User: How does this minibinder sit on its target, a nucleotidyltransferase family protein from Actinomycetes?

Target: MLVSAVRTGHAAGLTQRQIADAVGRSQPEVSRLLRFHSTTPLGQRLQRRRPQVLEILRKAGVTNPRVFGSVARGEDHEDSDIDLLVDLPEGFGLLSLSRLEGQVADALGTRVDIIPASALRANISRSALADAVPL

Starting binder: SLTMRERLDAIKEAFKALMAYLQEELERAEREGDEELAERVRRMKRRVDEMYAEFMQIRVLWKLNGGGDDEEEAQ

In silico complex, binder last:
């Protein structure tokens, strides 16, 4: 199946262009297939609100958002947090991070935890990235 | 009687409140020219930042180990 083949190629370390060539699709389509998607109500809300979330993060200079945790695994419940792993610009502090979390939580109507990848020890960062799906 | 998620959220909120308080104290000390107090507050802010970074590791480990499963304990 197309989604399975795309994900297998990604897990094997192929670039999105290499995957697109191998499965006979465009690179934008492969990119879209590798992004976060879900069948749960909370995960689907994140999908619907993706443009708003991305704009909030962009305005703050925050990049490379990825979903991890229960929502990324499709194991979320209505009361689950949405967990995001991000890259922060220089000098981004705890108060700015707290403000950003509030803005994203308001856009999503639920609790959000925004974790800077640079704040994690290497082994924990690797485990979180292995779980993570690009937003 | 709090769930693990509620406990971790409460700790997170306590860190955020402490950082806001220390920022206010720093600004006040700077306005009043009390450089000795200002330097002590700056030092405390650095320590709180370090503690929050370690707390972040704990939160992430909890989430990676199925951290949504504690929701039933509040009943």
């Amino acid at each position: 199946m197309l989604v399975s083949a795309v994900r297998t190629g990604h897990a094997a370390g192929l670039t999105q262009r290499q995957i697109a060539d191998a499965v006979g699709r465009s690179q934008p389509e492969v990119s879209r297939l590798l992004r976060f998607h879900s069948t749960t109500p909370l995960g689907q809300r994140l999908q619907r609100r993706r443009p708003q979330v991305l704009e909030i993060l962009r305005k703050a200079g925050v990049t490379n958002p990825r979903v991890f945790g229960s929502v990324a695994r499709g194991e979320d419940h209505e009361d689950s947090d949405i967990d995001l792993l991000v890259d922060l610009p220089e000098g981004f502090g705890l108060l700015s991070l707290s403000r950003l979390e509030g803005q994203v939580a308001d856009a999503l109507g639920t609790r959000v935890d925004i974790i800077p990848a640079s704040a994690l020890r290497a082994n924990i960062s690797r485990s979180a990235l292995a779980d993570a799906v690009p937003l | 009687s709090l769930t693990m998620r509620e406990r971790l959220d409460a700790i997170k909120e306590a860190f955020k409140a402490l950082m806001a308080y220390l920022q206010e104290e720093l600004e006040r000390a700077e306005r009043e020219g009390d450089e000795e107090l200002a330097e002590r507050v700056r030092r405390m802010k650095r320590r709180v930042d370090e503690m929050y970074a370690e707390f972040m590791q704990i939160r992430v480990l909890w989430k990676l180990n199925g951290g949504g499963d504690d929701e039933e304990e509040a009943q």

Model: The binder's second helix lays Met56, Val60 and Leu64 along a hydrophobic target patch including Phe68, Ile115, Leu120 and Ile124, while its Arg59 and Lys63 meet nearby aspartates. Its first helix touches target Leu94, Leu95 and Ser98. All structures and binding effects here are computed, reflecting a prediction model's assessment of the interface, not measurements.

User: With that design as the reference, what do Val60→Gln and Leu64→Phe do?

Model: Predicted binding is weaker. Gln60 loses target Leu120 and Ile124, and Phe64 keeps only Ser127. Polarity or bulk may disturb the patch, but the effects aren't separable.

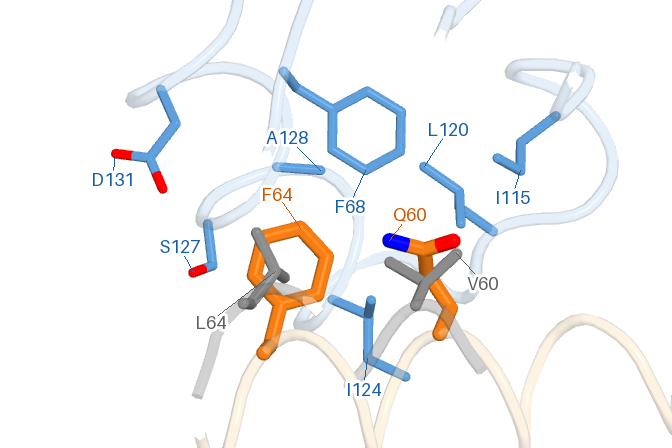
Val60→Gln and Leu64→Phe near target Phe68, Ile124 and Ser127, with old side chains gray, new ones orange and target residues blue. Each close-up shows one of several predicted models, with close polar atoms joined by dashes; the text goes by what most predictions agree on, which may be fewer bonds.

User: What about Lys16→Thr with Met19→Val?

Model: The score is about level. Thr16 only grazes target Ser98, where lysine packed, while Val19 preserves methionine's contacts with target Leu94 and Leu95.

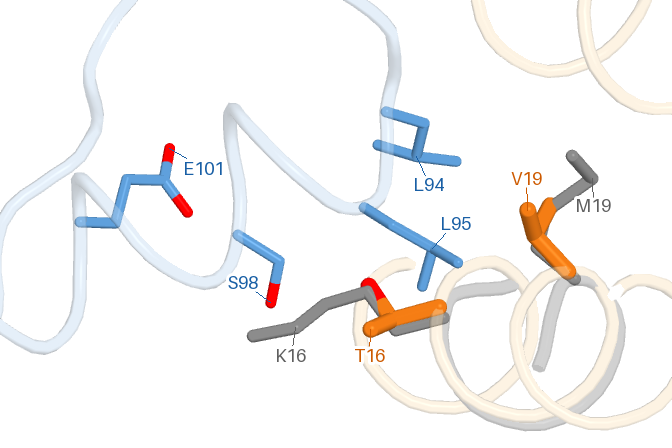
Lys16→Thr and Met19→Val beside target Leu94, Leu95 and Ser98.

User: And Gln57→Leu?

Model: The calculation disfavors it. Leucine packs against target Ala119 through Arg121 and Ile124, but cannot make glutamine's hydrogen bonds to the Ala119 and Arg121 backbone. Packing apparently doesn't replace them.

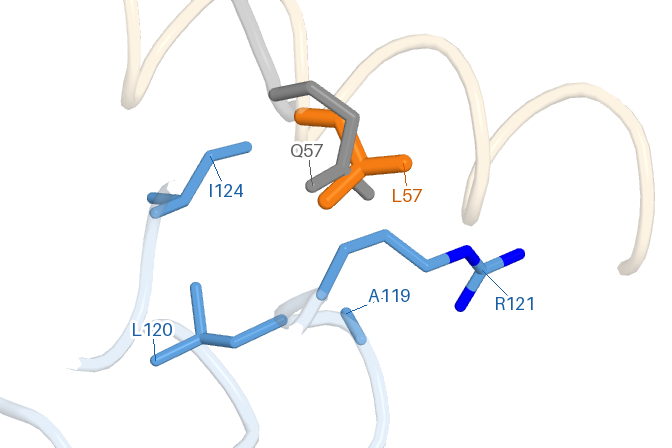
Gln57→Leu with target Ala119, Leu120, Arg121 and Ile124.

User: How do Arg59→Phe and Val60→Glu fare?

Model: They are predicted to be severely damaging, and the binder cannot be placed reliably. Plausibly, losing arginine's salt bridges to target Asp81 and Asp113 compounds the cost of pushing a charge into the hydrophobic patch.

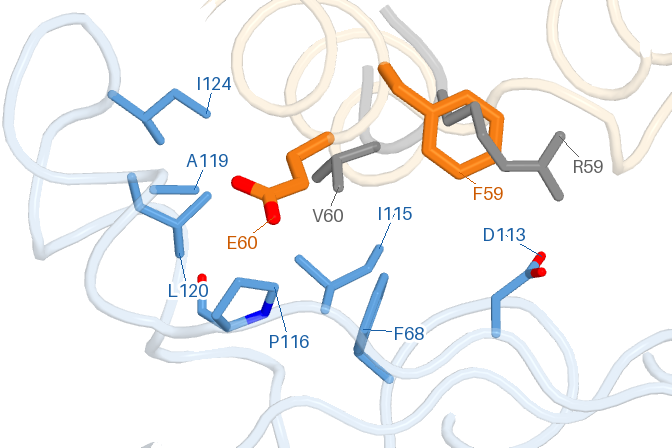
Arg59→Phe and Val60→Glu near target Phe68, Asp113 and Ile115.

User: What about Arg59→Lys?

Model: It is predicted to be tolerated. Lysine keeps the salt bridge to target Asp113 and drops the one to Asp81, which seems dispensable.

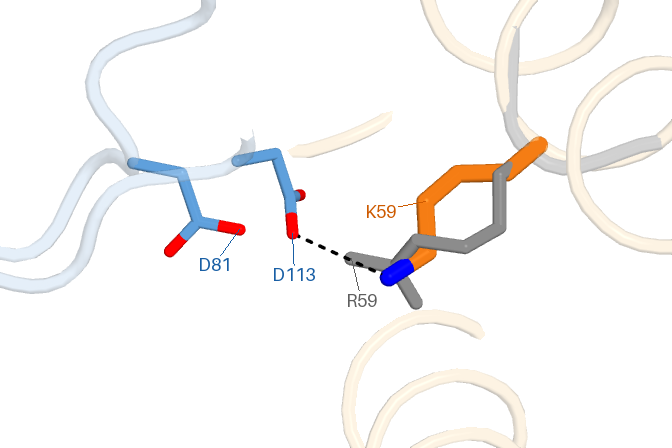
Arg59→Lys with target Asp81 and Asp113.

User: Gln57→His together with Lys63→Arg?

Model: This mutant is inferior by the score. His57 lacks glutamine's backbone hydrogen bonds. Arg63 still pairs with target Asp81 and Asp83, but loses the Asp113 bridge and the Phe68 packing. Either could be responsible.

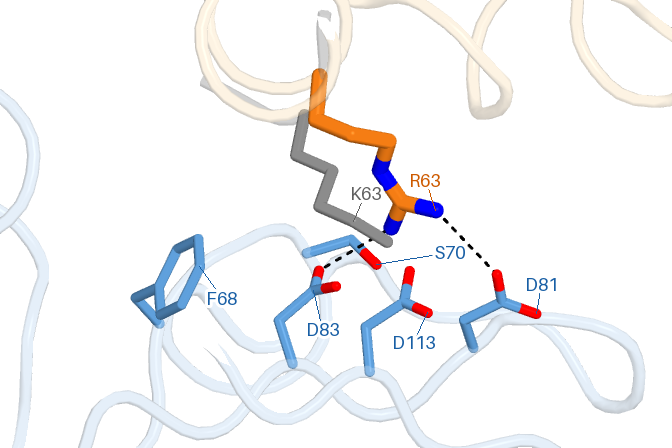
Lys63→Arg among target Phe68, Asp81, Asp83 and Asp113.

User: What does Met56→Leu do?

Model: Predicted binding is stronger, and this becomes the reference. Methionine packed against target Ile115 and Pro116, whereas leucine only brushes those, Ala119 and Leu120. The contacts don't explain the gain.

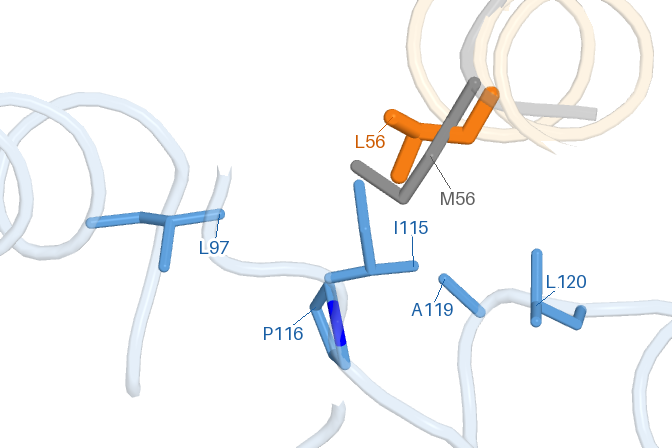
Met56→Leu near target Ile115, Pro116, Ala119 and Leu120.

User: And Lys16→Gln?

Model: The calculation shows no real preference. Glutamine adds a hydrogen bond to its packing on target Ser98, while binder Asp69 loses contact with target His77 and Ser80. The reference stays.

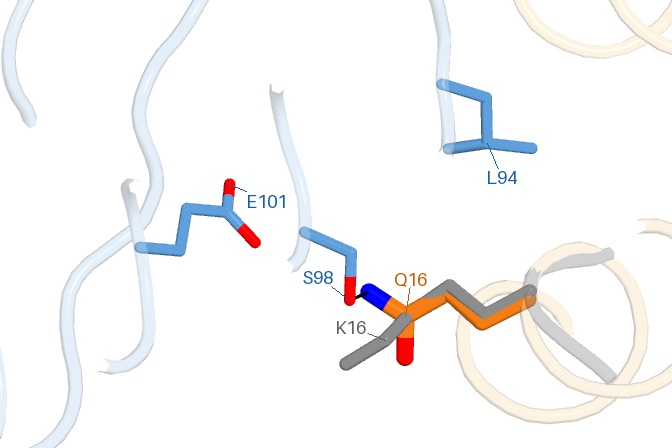
Lys16→Gln beside target Leu94, Ser98 and Glu101.

User: How about Lys12→Tyr?

Model: Predicted binding hardly moves. Salt bridges to target Glu101 and Asp113 give way to packing on Leu94 and Glu101 and a hydrogen bond to Glu101, so the charge appears replaceable.

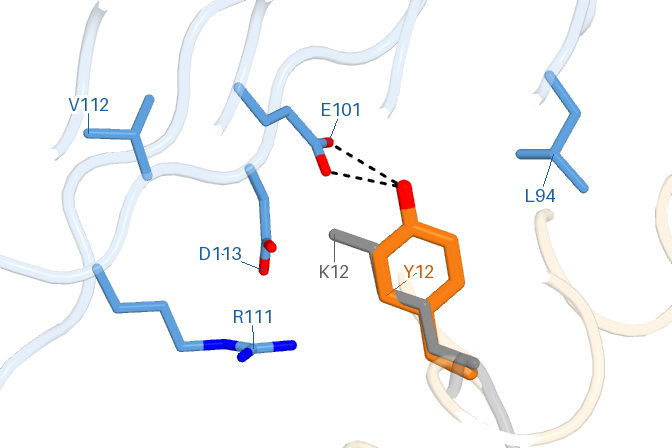
Lys12→Tyr with target Leu94, Glu101 and Asp113.

User: Arg5→Leu with Lys16→Ala?

Model: The pair is disfavored by the calculation. Position 5 loses the salt bridge it makes to target Asp81 in the reference, and Ala16 scarcely reaches target Ser98. Binder Asp69 also loses its hold, leaving the cause unclear.

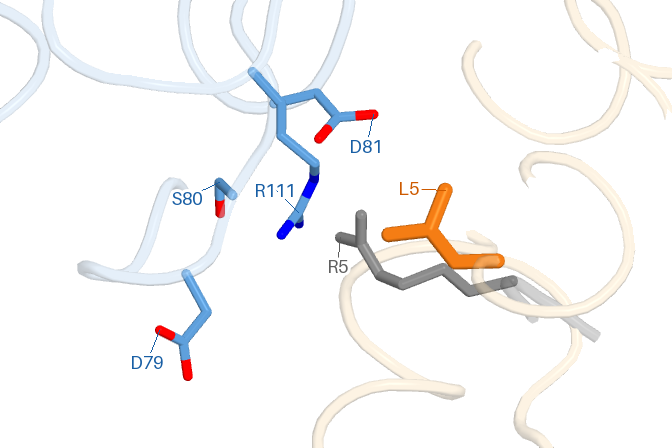
Arg5→Leu near target Asp81 and Arg111.

User: What about Lys16→Gln combined with Gln57→Asn?

Model: This mutant is superior by the score, and both replacements enter the reference. Gln16 hydrogen-bonds to target Ser98 and Glu101. Asn57 keeps the backbone bonds to target Ala119 and Arg121 with a shorter, less flexible side chain. Since Gln16 alone changed little, Asn57 probably matters more, though the two may cooperate.

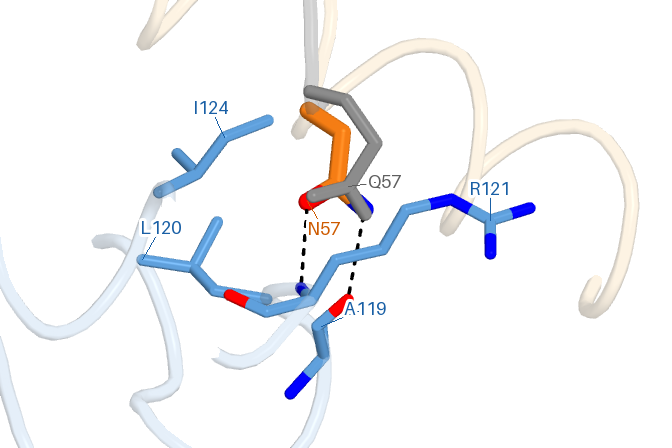
Gln57→Asn with target Ala119, Leu120, Arg121 and Ile124.

User: And Arg5→His with Arg59→Met?

Model: They are predicted to be tolerated, without gain. His5 trades target Asp79 and Asp81 for a hydrogen bond to Arg111. Met59 still packs on target Asp113 but forms no salt bridges, suggesting position 59 needn't be charged.

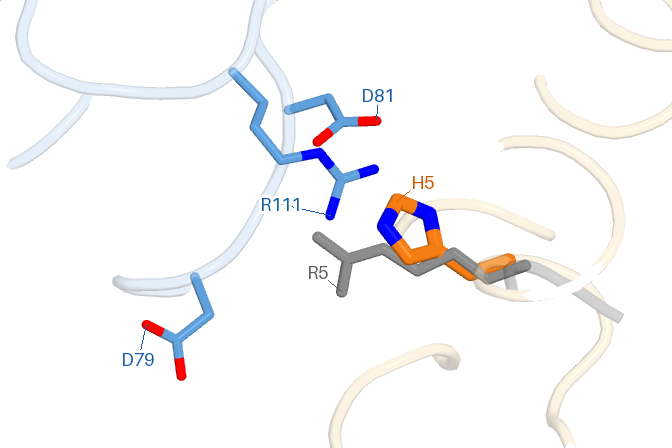
Arg5→His near target Asp79, Asp81 and Arg111.

User: How do Arg5→Pro and Ala20→Glu compare?

Model: They score much like the reference. Pro5 gives up steady contact with the target. Glu20 packs on target Leu95, which alanine only skimmed, and pairs with Arg99, perhaps offsetting that loss.

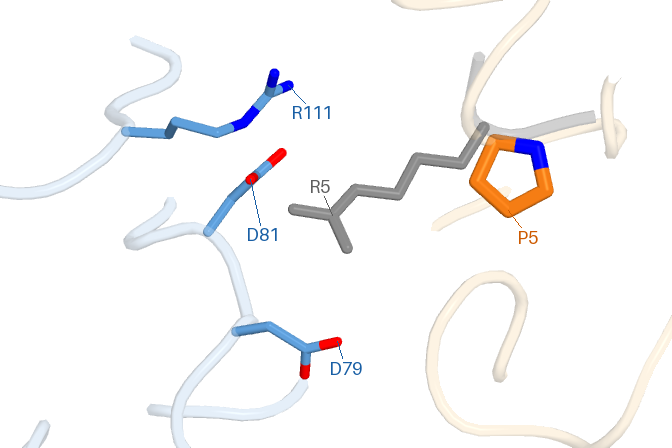
Arg5→Pro with target Asp79, Asp81 and Arg111.

User: What of Asp49→Glu and Phe55→Tyr?

Model: The pair is predicted to be advantageous and joins the reference. Aspartate packed on target Leu94; the longer glutamate also reaches Gly93 and hydrogen-bonds to the Leu94 backbone. Neither residue at 55 steadily touches the target. Glu49 offers the visible explanation, but no mutant isolates it.

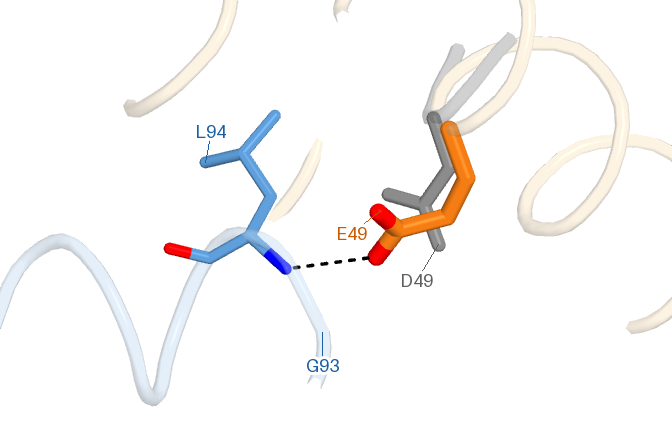
Asp49→Glu beside target Gly93 and Leu94.

User: Phe15→Leu?

Model: The calculation is indifferent. Both side chains merely graze target Leu94, so the ring probably contributes little to the interface.

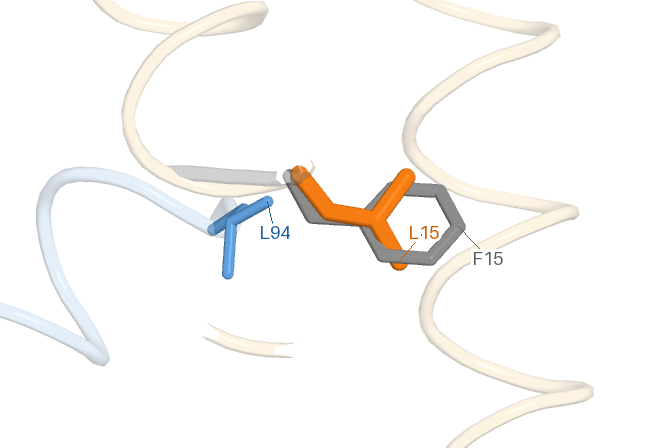
Phe15→Leu near target Leu94.

User: And Val60→Leu?

Model: Predicted binding weakens. Leucine retains target Phe68, Leu120 and Ile124 but loses Ile115, and binder Arg59 lets go of target Asp81. The site seems to select for valine's compact shape as well as hydrophobicity.

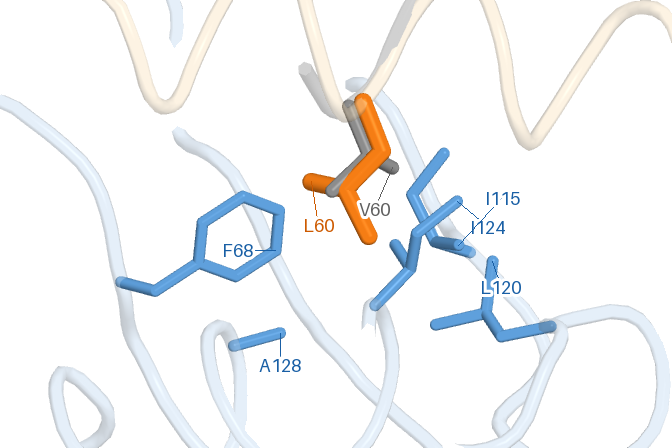
Val60→Leu among target Phe68, Ile115, Leu120 and Ile124.

User: What about Gln16→Arg with Glu73→Ala?

Model: The score barely shifts. Arg16 packs on target Ser98 without glutamine's hydrogen bond, and position 73, in the binder's third helix, has no lasting target contact either way.

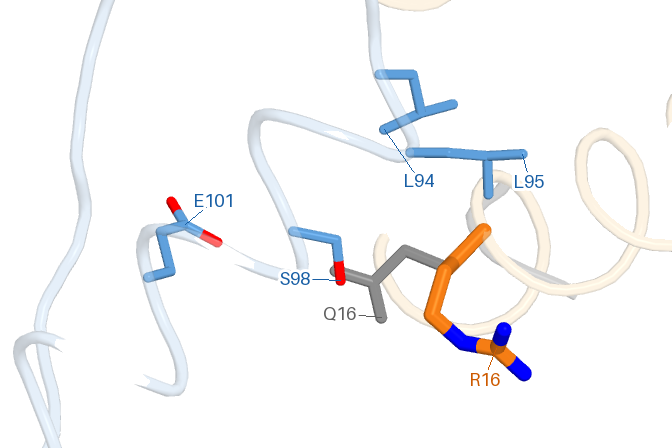
Gln16→Arg beside target Leu95, Ser98 and Glu101.

User: Which design is best overall, and what does this target want?

Model: The best carries Lys16→Gln, Asp49→Glu, Phe55→Tyr, Met56→Leu and Gln57→Asn. It is far superior to the start by the score, with a confidently predicted interface.

Final binder: SLTMRERLDAIKEAFQALMAYLQEELERAEREGDEELAERVRRMKRRVEEMYAEYLNIRVLWKLNGGGDDEEEAQ

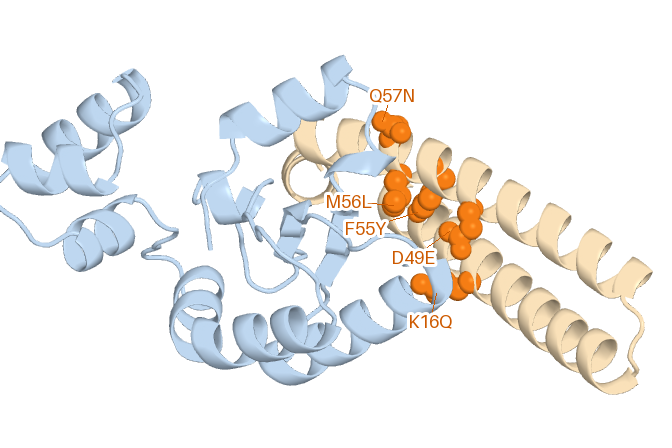
The final complex, with the target pale blue, the binder pale orange and side chains that differ from the start as orange spheres.

The predictions favor an interface carried by the binder's second helix. They prefer compact, hydrophobic valine at 60 against target Phe68, Ile115, Leu120 and Ile124, leucine at 56, and a small amide at 57 bonding to the target backbone at Ala119 and Arg121. Glu49, reaching the target's Leu94 backbone, is favored together with Tyr55. Lys63 among the target's aspartates and Leu64 by its Ser127 and Ala128 look worth keeping, though each was changed only within a pair.

Binder positions 5, 12, 15, 16, 19 and 59 are more permissive, although Leu5 with Ala16 is disfavored. Above all, the predictions argue against losing the backbone hydrogen bonds at 57 or placing a larger, polar or charged side chain at 60.